# A nanobody interface on a ketosteroid isomerase-like protein

The target was a ketosteroid isomerase-like protein from Actinomycetes: MRRTQTMPASSPEEIPGMIAQAFNTNDPQAMLDLFEPTGVLITPPSGKPVAGIAAVTNELMAMFQVIRSADIEMTSAVRSGDLAMTHADWKLQGVDADGTPVELAGRGTVVSRLQPDATWRIVFDDPVGV

The starting binder was a nanobody (VHH): QVQLVESGGGLVQAGGSLRLSCTASGRTFSIAYMAWFRQAPGKERDRVSAIVIGIGNTWYHDSVKGRFTISRDNAKNTVYLQMNSLKPEDTAVYYCAADDSWLAYFTGSFDYWGQGTQVTVSS

Folding the sequences together gives this model.
């Protein structure tokens, strides 16, 4: 038993809120656990993918060092077979080097896939998509 | 790996306008975040405006909001700073900066810097 609680996504619609909660509790492992092992995080510069557990972990650790909180509101969800596409409006909050609050906002897309255990995991996370 | 060259500085009377350009060359595909900084003599370098590549979010220091506009021409790897209603307080060397990570928006640390271009606003 690695943690007292790990709750996988039971629907694709849960994933945006679980990402936000990972940031709001400073739990990068919770966000990483949402990914398939071969899942892809699409990062700036626009469209360059980061794939595989090591590279995605490295990118998430950097994000969690500087982002303090997130507000993520899902705006749409569509399922087709074992795939789902969700769009969300996100706001990420942190502080700059002078301690001044800063916020970045955007709209992202997540593609998730139904797993054999009936949970859903991220195949692509594109926080700058659309 | 990335070189930034600023242009468009000069002498202008108060109330006038200038447009600064920053052109990136080299491994420009990795650039995720570009910003304009300025430094007046004896002052610290301050961030004036910034743009996140891809999503297009912009940021402005309160002292320039409504007067300055940052924009980008992706085809030319060029970022512009349109400066209107210039004041003597805007006199500074203006620097273009860039980083491979949009997280620089939060950290304020940039890997690439231009040489700077002088803007002088006479009263």
């Amino acid at each position: 038993m690695r943690r007292t609680q790990t709750m996988p996504a039971s629907s694709p619609e849960e994933i945006p809120g679980m990402i936000a909660q990972a940031f709001n509790t400073n739990d990068p492992q919770a966000m990483l656990d949402l990914f398939e092992p071969t899942g892809v995080l699409i990062t700036p510069p626009s469209g360059k993918p980061v794939a595989g557990i090591a590279a995605v972990t490295n990118e998430l650790m950097a994000m969690f060092q500087v982002i303090r909180s997130a507000d993520i509101e899902m705006t749409s969800a569509v399922r087709s077979g074992d795939l789902a596409m969700t769009h969300a409006d996100w706001k990420l909050q942190g502080v700059d080097a002078d301690g001044t609050p800063v916020e970045l906002a955007g709209r992202g897309t997540v593609v998730s896939r139904l797993q054999p255990d009936a949970t859903w995991r991220i195949v692509f996370d594109d926080p700058v998509g659309v | 790996q990335v070189q930034l060259v600023e242009s468009g500085g000069g002498l202008v009377q108060a109330g006038g306008s200038l447009r600064l350009s920053c052109t990136a060359s080299g491994r420009t595909f990795s650039i995720a975040y570009m910003a304009w900084f300025r430094q007046a003599p004896g002052k610290e370098r301050d961030r004036v405006s910034a743009i996140v590549i891809g999503i297009g979010n912009t940021w402005y220091h309160d002292s320039v909001k409504g007067r300055f506009t940052i924009s980008r021409d992706n085809a030319k790897n060029t970022v512009y700073l349109q400066m209107n209603s210039l004041k003597p307080e805007d006199t500074a060397v203006y620097y273009c900066a860039a980083d491979d990570s949009w997280l620089a928006y939060f950290t304020g640390s940039f890997d690439y810097w231009g040489q700077g271009t002088q803007v002088t606003v006479s009263s």

The site was largely hydrophobic. It joined a target helix carrying Ala62, Met63 and Val66, strands carrying Trp90, Leu92, Val102 and Leu104, and a loop carrying Pro44 and Pro45. Of the binder's three recognition loops, CDR1 met the prolines, CDR2 lay mainly against the strands, and CDR3 spanned strands and helix.

Residues were numbered sequentially along each chain, without an antibody numbering scheme. Binding was never measured, and every structure and outcome here was computed. Each candidate was made from the best design so far, the incumbent, and compared with it.

## The CDR loops and the hydrophobic surface

With p.Phe106Asp in CDR3, predicted binding to the target dropped. The binder's phenylalanine had rested against target Val66, Ile67, Leu92, Gly94, Val102 and Leu104, whereas the aspartate candidate could not be placed with confidence. A short, charged side chain probably could neither cover this greasy patch nor repay the cost of shedding its water.

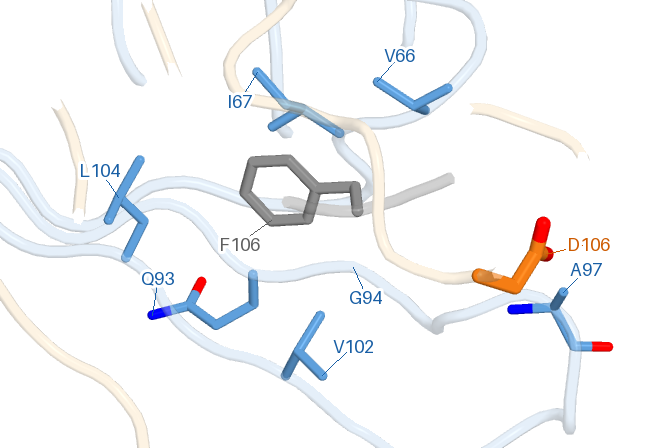
The mutation p.Phe106Asp is overlaid on the earlier pose, with the old side chain gray, the new one orange, and target residues including Val66, Ile67 and Leu104 blue. Throughout, dashed lines are the polar contacts of just the one model drawn; some don't hold up in repeat predictions, and the text doesn't count them.

According to the prediction, p.Gly108Glu in CDR3 made the binder worse at holding the target. The glycine had made no consistent target contact, and the candidate had no reliable pose, so contacts did not explain the result. Glycine allows backbone angles that other residues resist, and the loop may have needed that freedom.

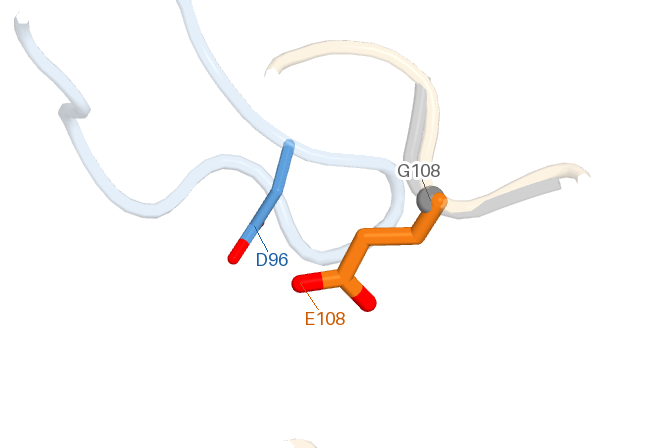
The mutation p.Gly108Glu is shown with target Asp96.

What p.Ile55Trp in CDR2 did to modelled binding, relative to the incumbent, was reduce it. The isoleucine had sat against target Trp90 and Val128; with tryptophan, the binder's placement became uncertain. Both side chains are hydrophobic, which suggested that the size or shape of the indole ring was the difficulty.

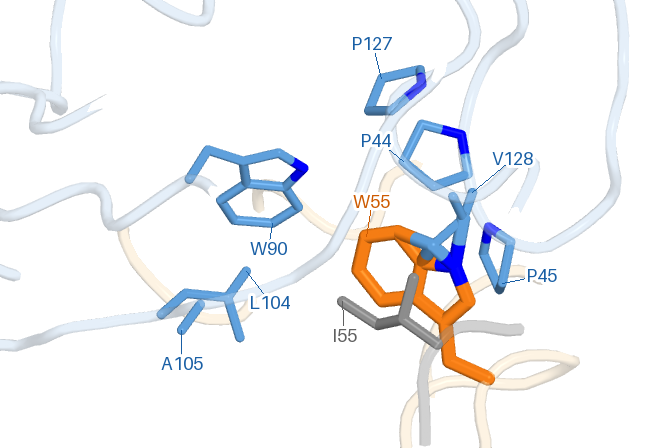
The mutation p.Ile55Trp is shown among target residues including Pro44, Trp90, Leu104 and Val128.

Given p.Ala32Val in CDR1, computed binding fell. The alanine's methyl group had nestled against target Pro44 and Pro45, and no dependable arrangement emerged for valine. Proline rings offer a rigid surface, which may have left little room for a branched side chain.

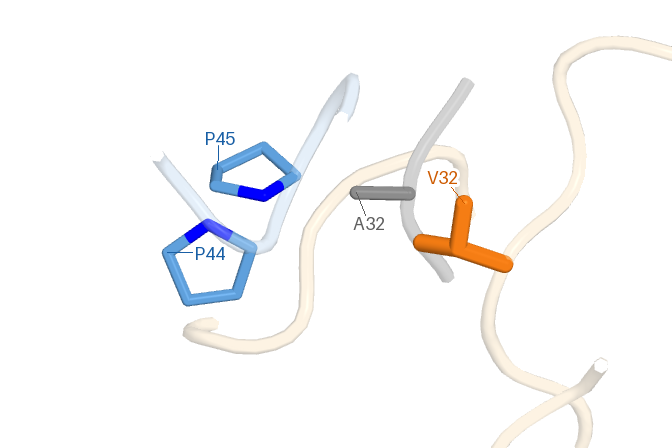
The mutation p.Ala32Val is shown beside target Pro44 and Pro45.

The mutation p.Phe106Arg was predicted to weaken the binder's hold. In place of a ring bridging target Val66 and Ile67 to the strand residues, it left no interface that could be trusted. Arginine is much longer than aspartate and opposite in charge, so the two results together pointed to a need for nonpolar packing here.

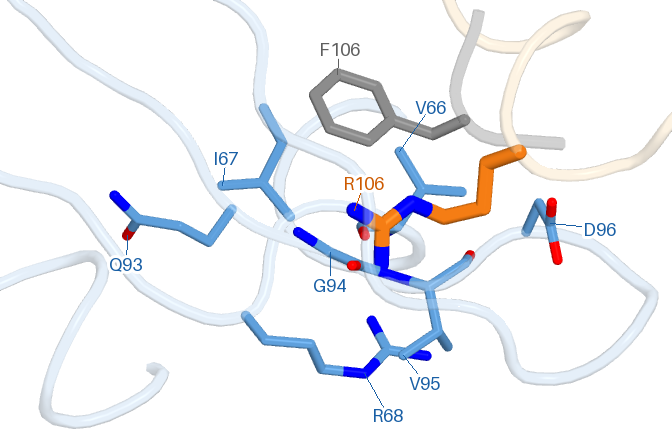
The mutation p.Phe106Arg is overlaid on the earlier pose, near target residues including Val66, Ile67, Arg68 and Asp96.

The effect of p.Asn57Ala in CDR2 was to reduce expected binding. The asparagine had leaned on target Leu104, while the alanine candidate lacked a well-defined pose. Alanine removed both reach and a polar amide, and either could have mattered beside a strand. The starting design remained the incumbent.

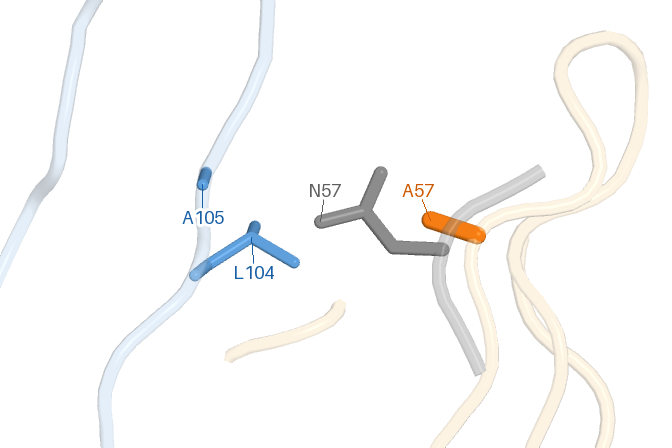
The mutation p.Asn57Ala is overlaid on the earlier pose, beside target Leu104 and Ala105.

## The margins of CDR1 and CDR3

With p.Tyr33Glu in CDR1, predicted binding rose sharply, and this candidate became the incumbent. Neither tyrosine nor glutamate touched the target consistently. The new contacts appeared in CDR2, where binder Val52 and Ile55 now met target Pro44, and binder Ile53 met target Pro45. The benefit therefore seemed indirect: exchanging a bulky ring for a smaller, charged group may have let the neighbouring loop settle onto the prolines.

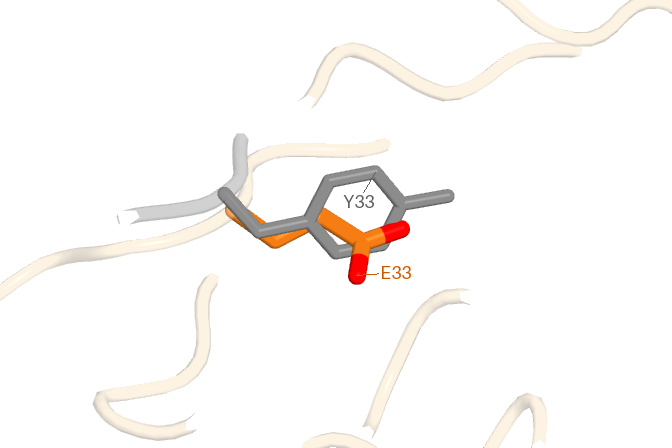
The mutation p.Tyr33Glu is shown with no target residue close enough to draw.

According to the prediction, p.Gly108Asp made the binder far worse at holding the target. In the new incumbent, the glycine just grazed target Asp96; with aspartate, the complex was poorly defined. Repulsion between carboxylates was a plausible cause, consistent with the earlier glutamate result. Both mutations also took away glycine's flexibility, however, so charge and loop shape could not be separated.

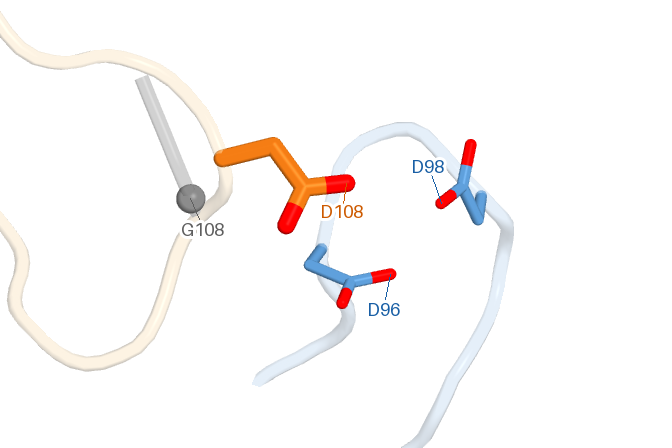
The mutation p.Gly108Asp is overlaid on the earlier pose, with target Asp96 and Asp98.

## The strand backbone and the proline loop

What p.Asn57Asp did to computed binding was improve it, and the mutation was carried forward with p.Tyr33Glu. By this stage the asparagine both touched target Leu104 and formed a hydrogen bond to the backbone of target Ala105. Aspartate kept these interactions and added packing against Ala105, while binder Ile55 gained contact with target Leu104. A carboxylate of nearly the same size as the amide may have been a better acceptor for a backbone NH.

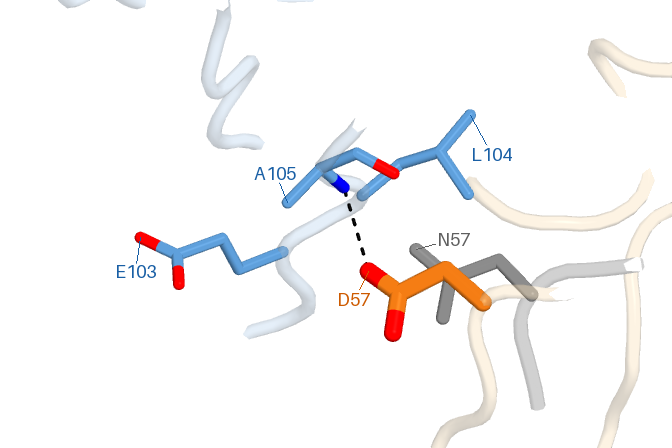
The mutation p.Asn57Asp is shown beside target Glu103, Leu104 and Ala105.

Given p.Ser30Gly in CDR1, modelled binding dropped steeply. The serine had only brushed target Pro45, yet the glycine candidate could not be positioned reliably. So light a contact did not account for so large a loss. Added backbone freedom may have loosened the loop.

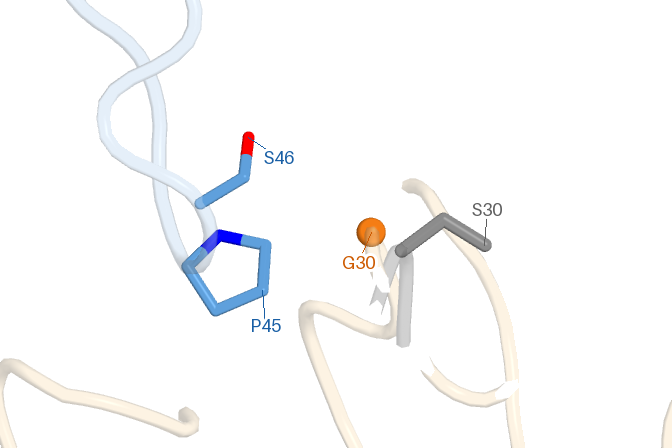
The mutation p.Ser30Gly is overlaid on the earlier pose, near target Pro45 and Ser46.

The mutation p.Asp57Leu left the binder with a much weaker predicted hold. Aspartate had lain against target Leu104 and Ala105 and hydrogen-bonded to the latter's backbone; leucine yielded no convincing pose. Its side chain cannot form hydrogen bonds, so the result suggested, as alanine had, that this position needed a polar group despite its hydrophobic neighbours.

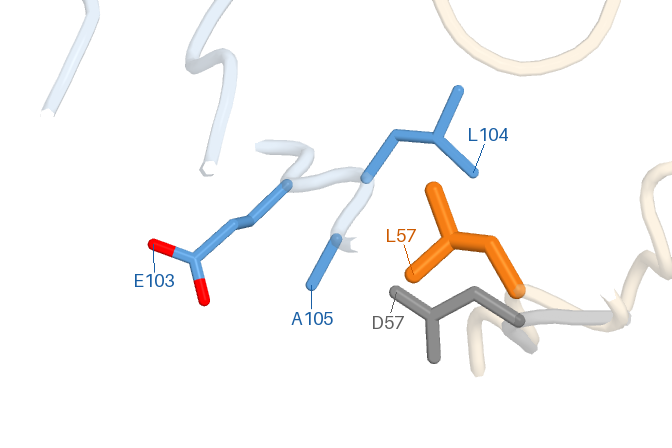
The mutation p.Asp57Leu is overlaid on the earlier pose, beside target Glu103, Leu104 and Ala105.

## The loop flanks

The joint effect of p.Phe29Ser in CDR1 and p.Phe110Asn in CDR3 was to improve predicted binding greatly, and both entered the incumbent. Binder position 29 skimmed target Pro45 before and after, and position 110 had no persistent target contact in either form. Elsewhere, binder Tyr105 shifted its packing from target Glu103 to Val102. These modest changes hardly explained the gain. Replacing aromatic rings with small polar groups may have reshaped the loops, but neither mutation was tried alone, so the credit belonged to the pair.

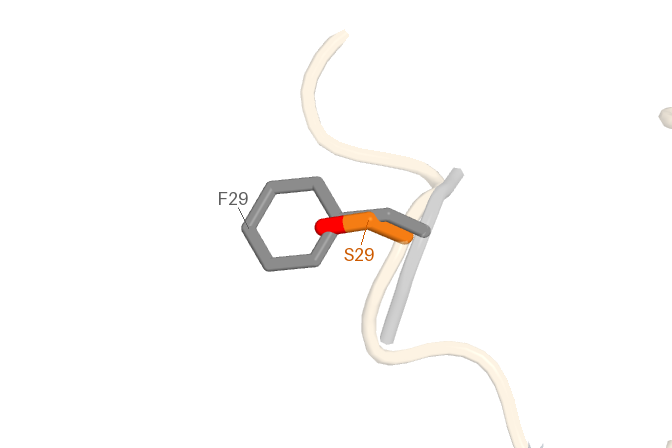
The mutation p.Phe29Ser is shown with no target residue near enough to include.

## The helix face and the strand

With p.Ile31Val in CDR1 and p.Leu103Lys in CDR3, expected binding fell a long way. Binder Ile31 had made glancing contact with target Pro45, while binder Leu103 had covered Ala62, Met63 and Val66 on the target helix. The candidate had no trustworthy placement. Putting a charge on that nonpolar face was a likely contributor, although the effects of the two mutations could not be separated.

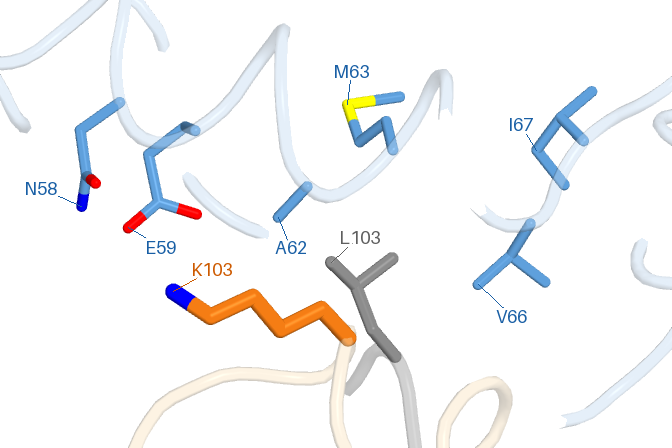
The mutation p.Leu103Lys is shown with target residues including Glu59, Ala62, Met63 and Val66.

According to the prediction, p.Leu103Gln alone made the binder far worse at holding the target. Leucine's fit against target Ala62, Met63 and Val66 again gave way to an uncertain pose. Glutamine is polar but neutral, so a large loss here did not require a charge. The helix face appeared to prefer a hydrocarbon partner.

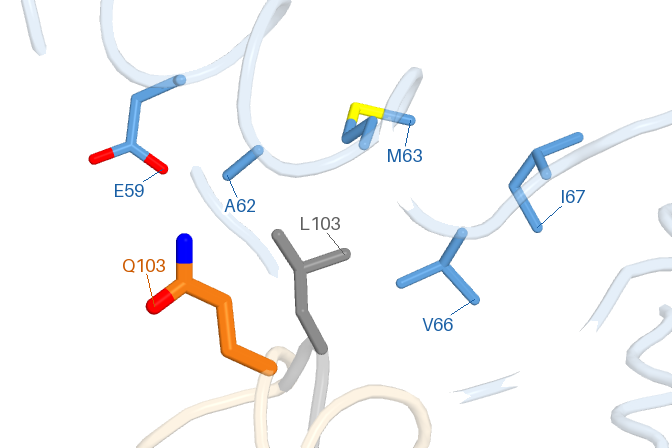
The mutation p.Leu103Gln is shown with target Glu59, Ala62, Met63, Val66 and Ile67.

What p.Thr107Arg in CDR3 did to modelled binding was reduce it severely. The threonine had been tucked against target Val66, and no clear binding arrangement was found with arginine. Threonine can offer a methyl group to a valine at close range, whereas a long, charged side chain may have crowded that spot.

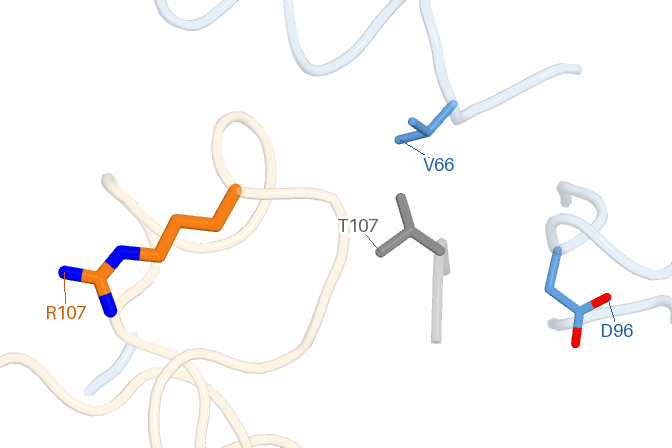
The mutation p.Thr107Arg is overlaid on the earlier pose, near target Val66 and Asp96.

Given p.Asp57Glu in CDR2, computed binding dropped, and the incumbent kept its aspartate. Glutamate preserved the packing against target Leu104 and Ala105 but lost the hydrogen bond to the Ala105 backbone. Because the charge was unchanged, the extra methylene had probably carried the carboxylate out of position.

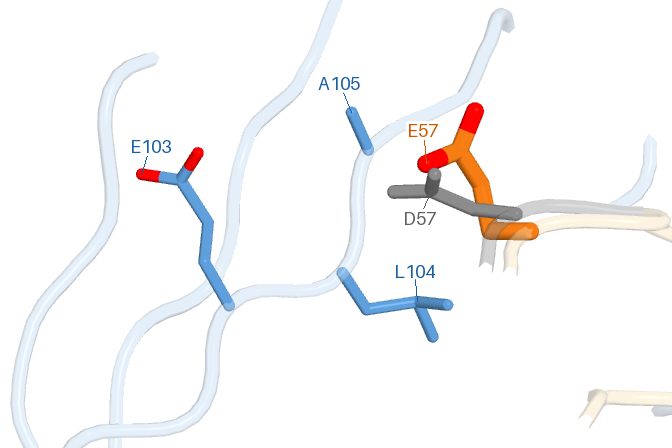
The mutation p.Asp57Glu is shown beside target Glu103, Leu104 and Ala105.

## The whole interface

The best design carried p.Phe29Ser, p.Tyr33Glu, p.Asn57Asp and p.Phe110Asn. It was predicted to bind far better than the starting nanobody, and its interface was modelled with confidence.

Its sequence was: QVQLVESGGGLVQAGGSLRLSCTASGRTSSIAEMAWFRQAPGKERDRVSAIVIGIGDTWYHDSVKGRFTISRDNAKNTVYLQMNSLKPEDTAVYYCAADDSWLAYFTGSNDYWGQGTQVTVSS

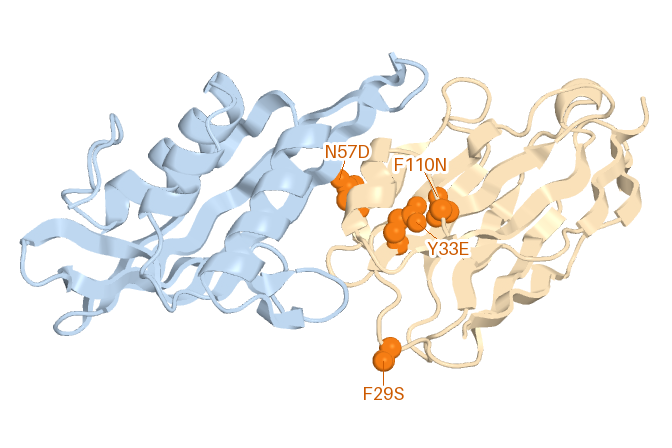
The whole final complex is shown with the target pale blue, the binder pale orange, and the side chains that differ from the start as orange spheres.

The predictions favored a hydrophobic CDR3 surface, with binder Leu103 on the target helix, Phe106 between helix and strands, and compact Thr107 beside target Val66. Binder Trp102 also packed into this region and hydrogen-bonded to target Glu59, while binder Tyr105 and Trp59 bonded to the target backbone at Glu103 and Pro101, respectively. Those aromatic residues were never mutated, so their importance was inferred only from contacts.

In the other loops, the predictions favored closely matched sizes: small binder Ala32 against the target prolines, aliphatic binder Val52, Ile53 and Ile55 alongside it, and a short hydrogen-bond acceptor at binder position 57, preferably aspartate, for the backbone of target Ala105. Away from the main contacts, they favored binder Glu33 and the Ser29 and Asn110 pair, with Ser30 and Gly108 retained.

The binder changes to avoid, on these predictions, were added bulk at positions 32 and 55, polar groups at 103, charge at 106, arginine at 107, acids at 108, glycine at 30, and nonpolar or longer side chains at 57.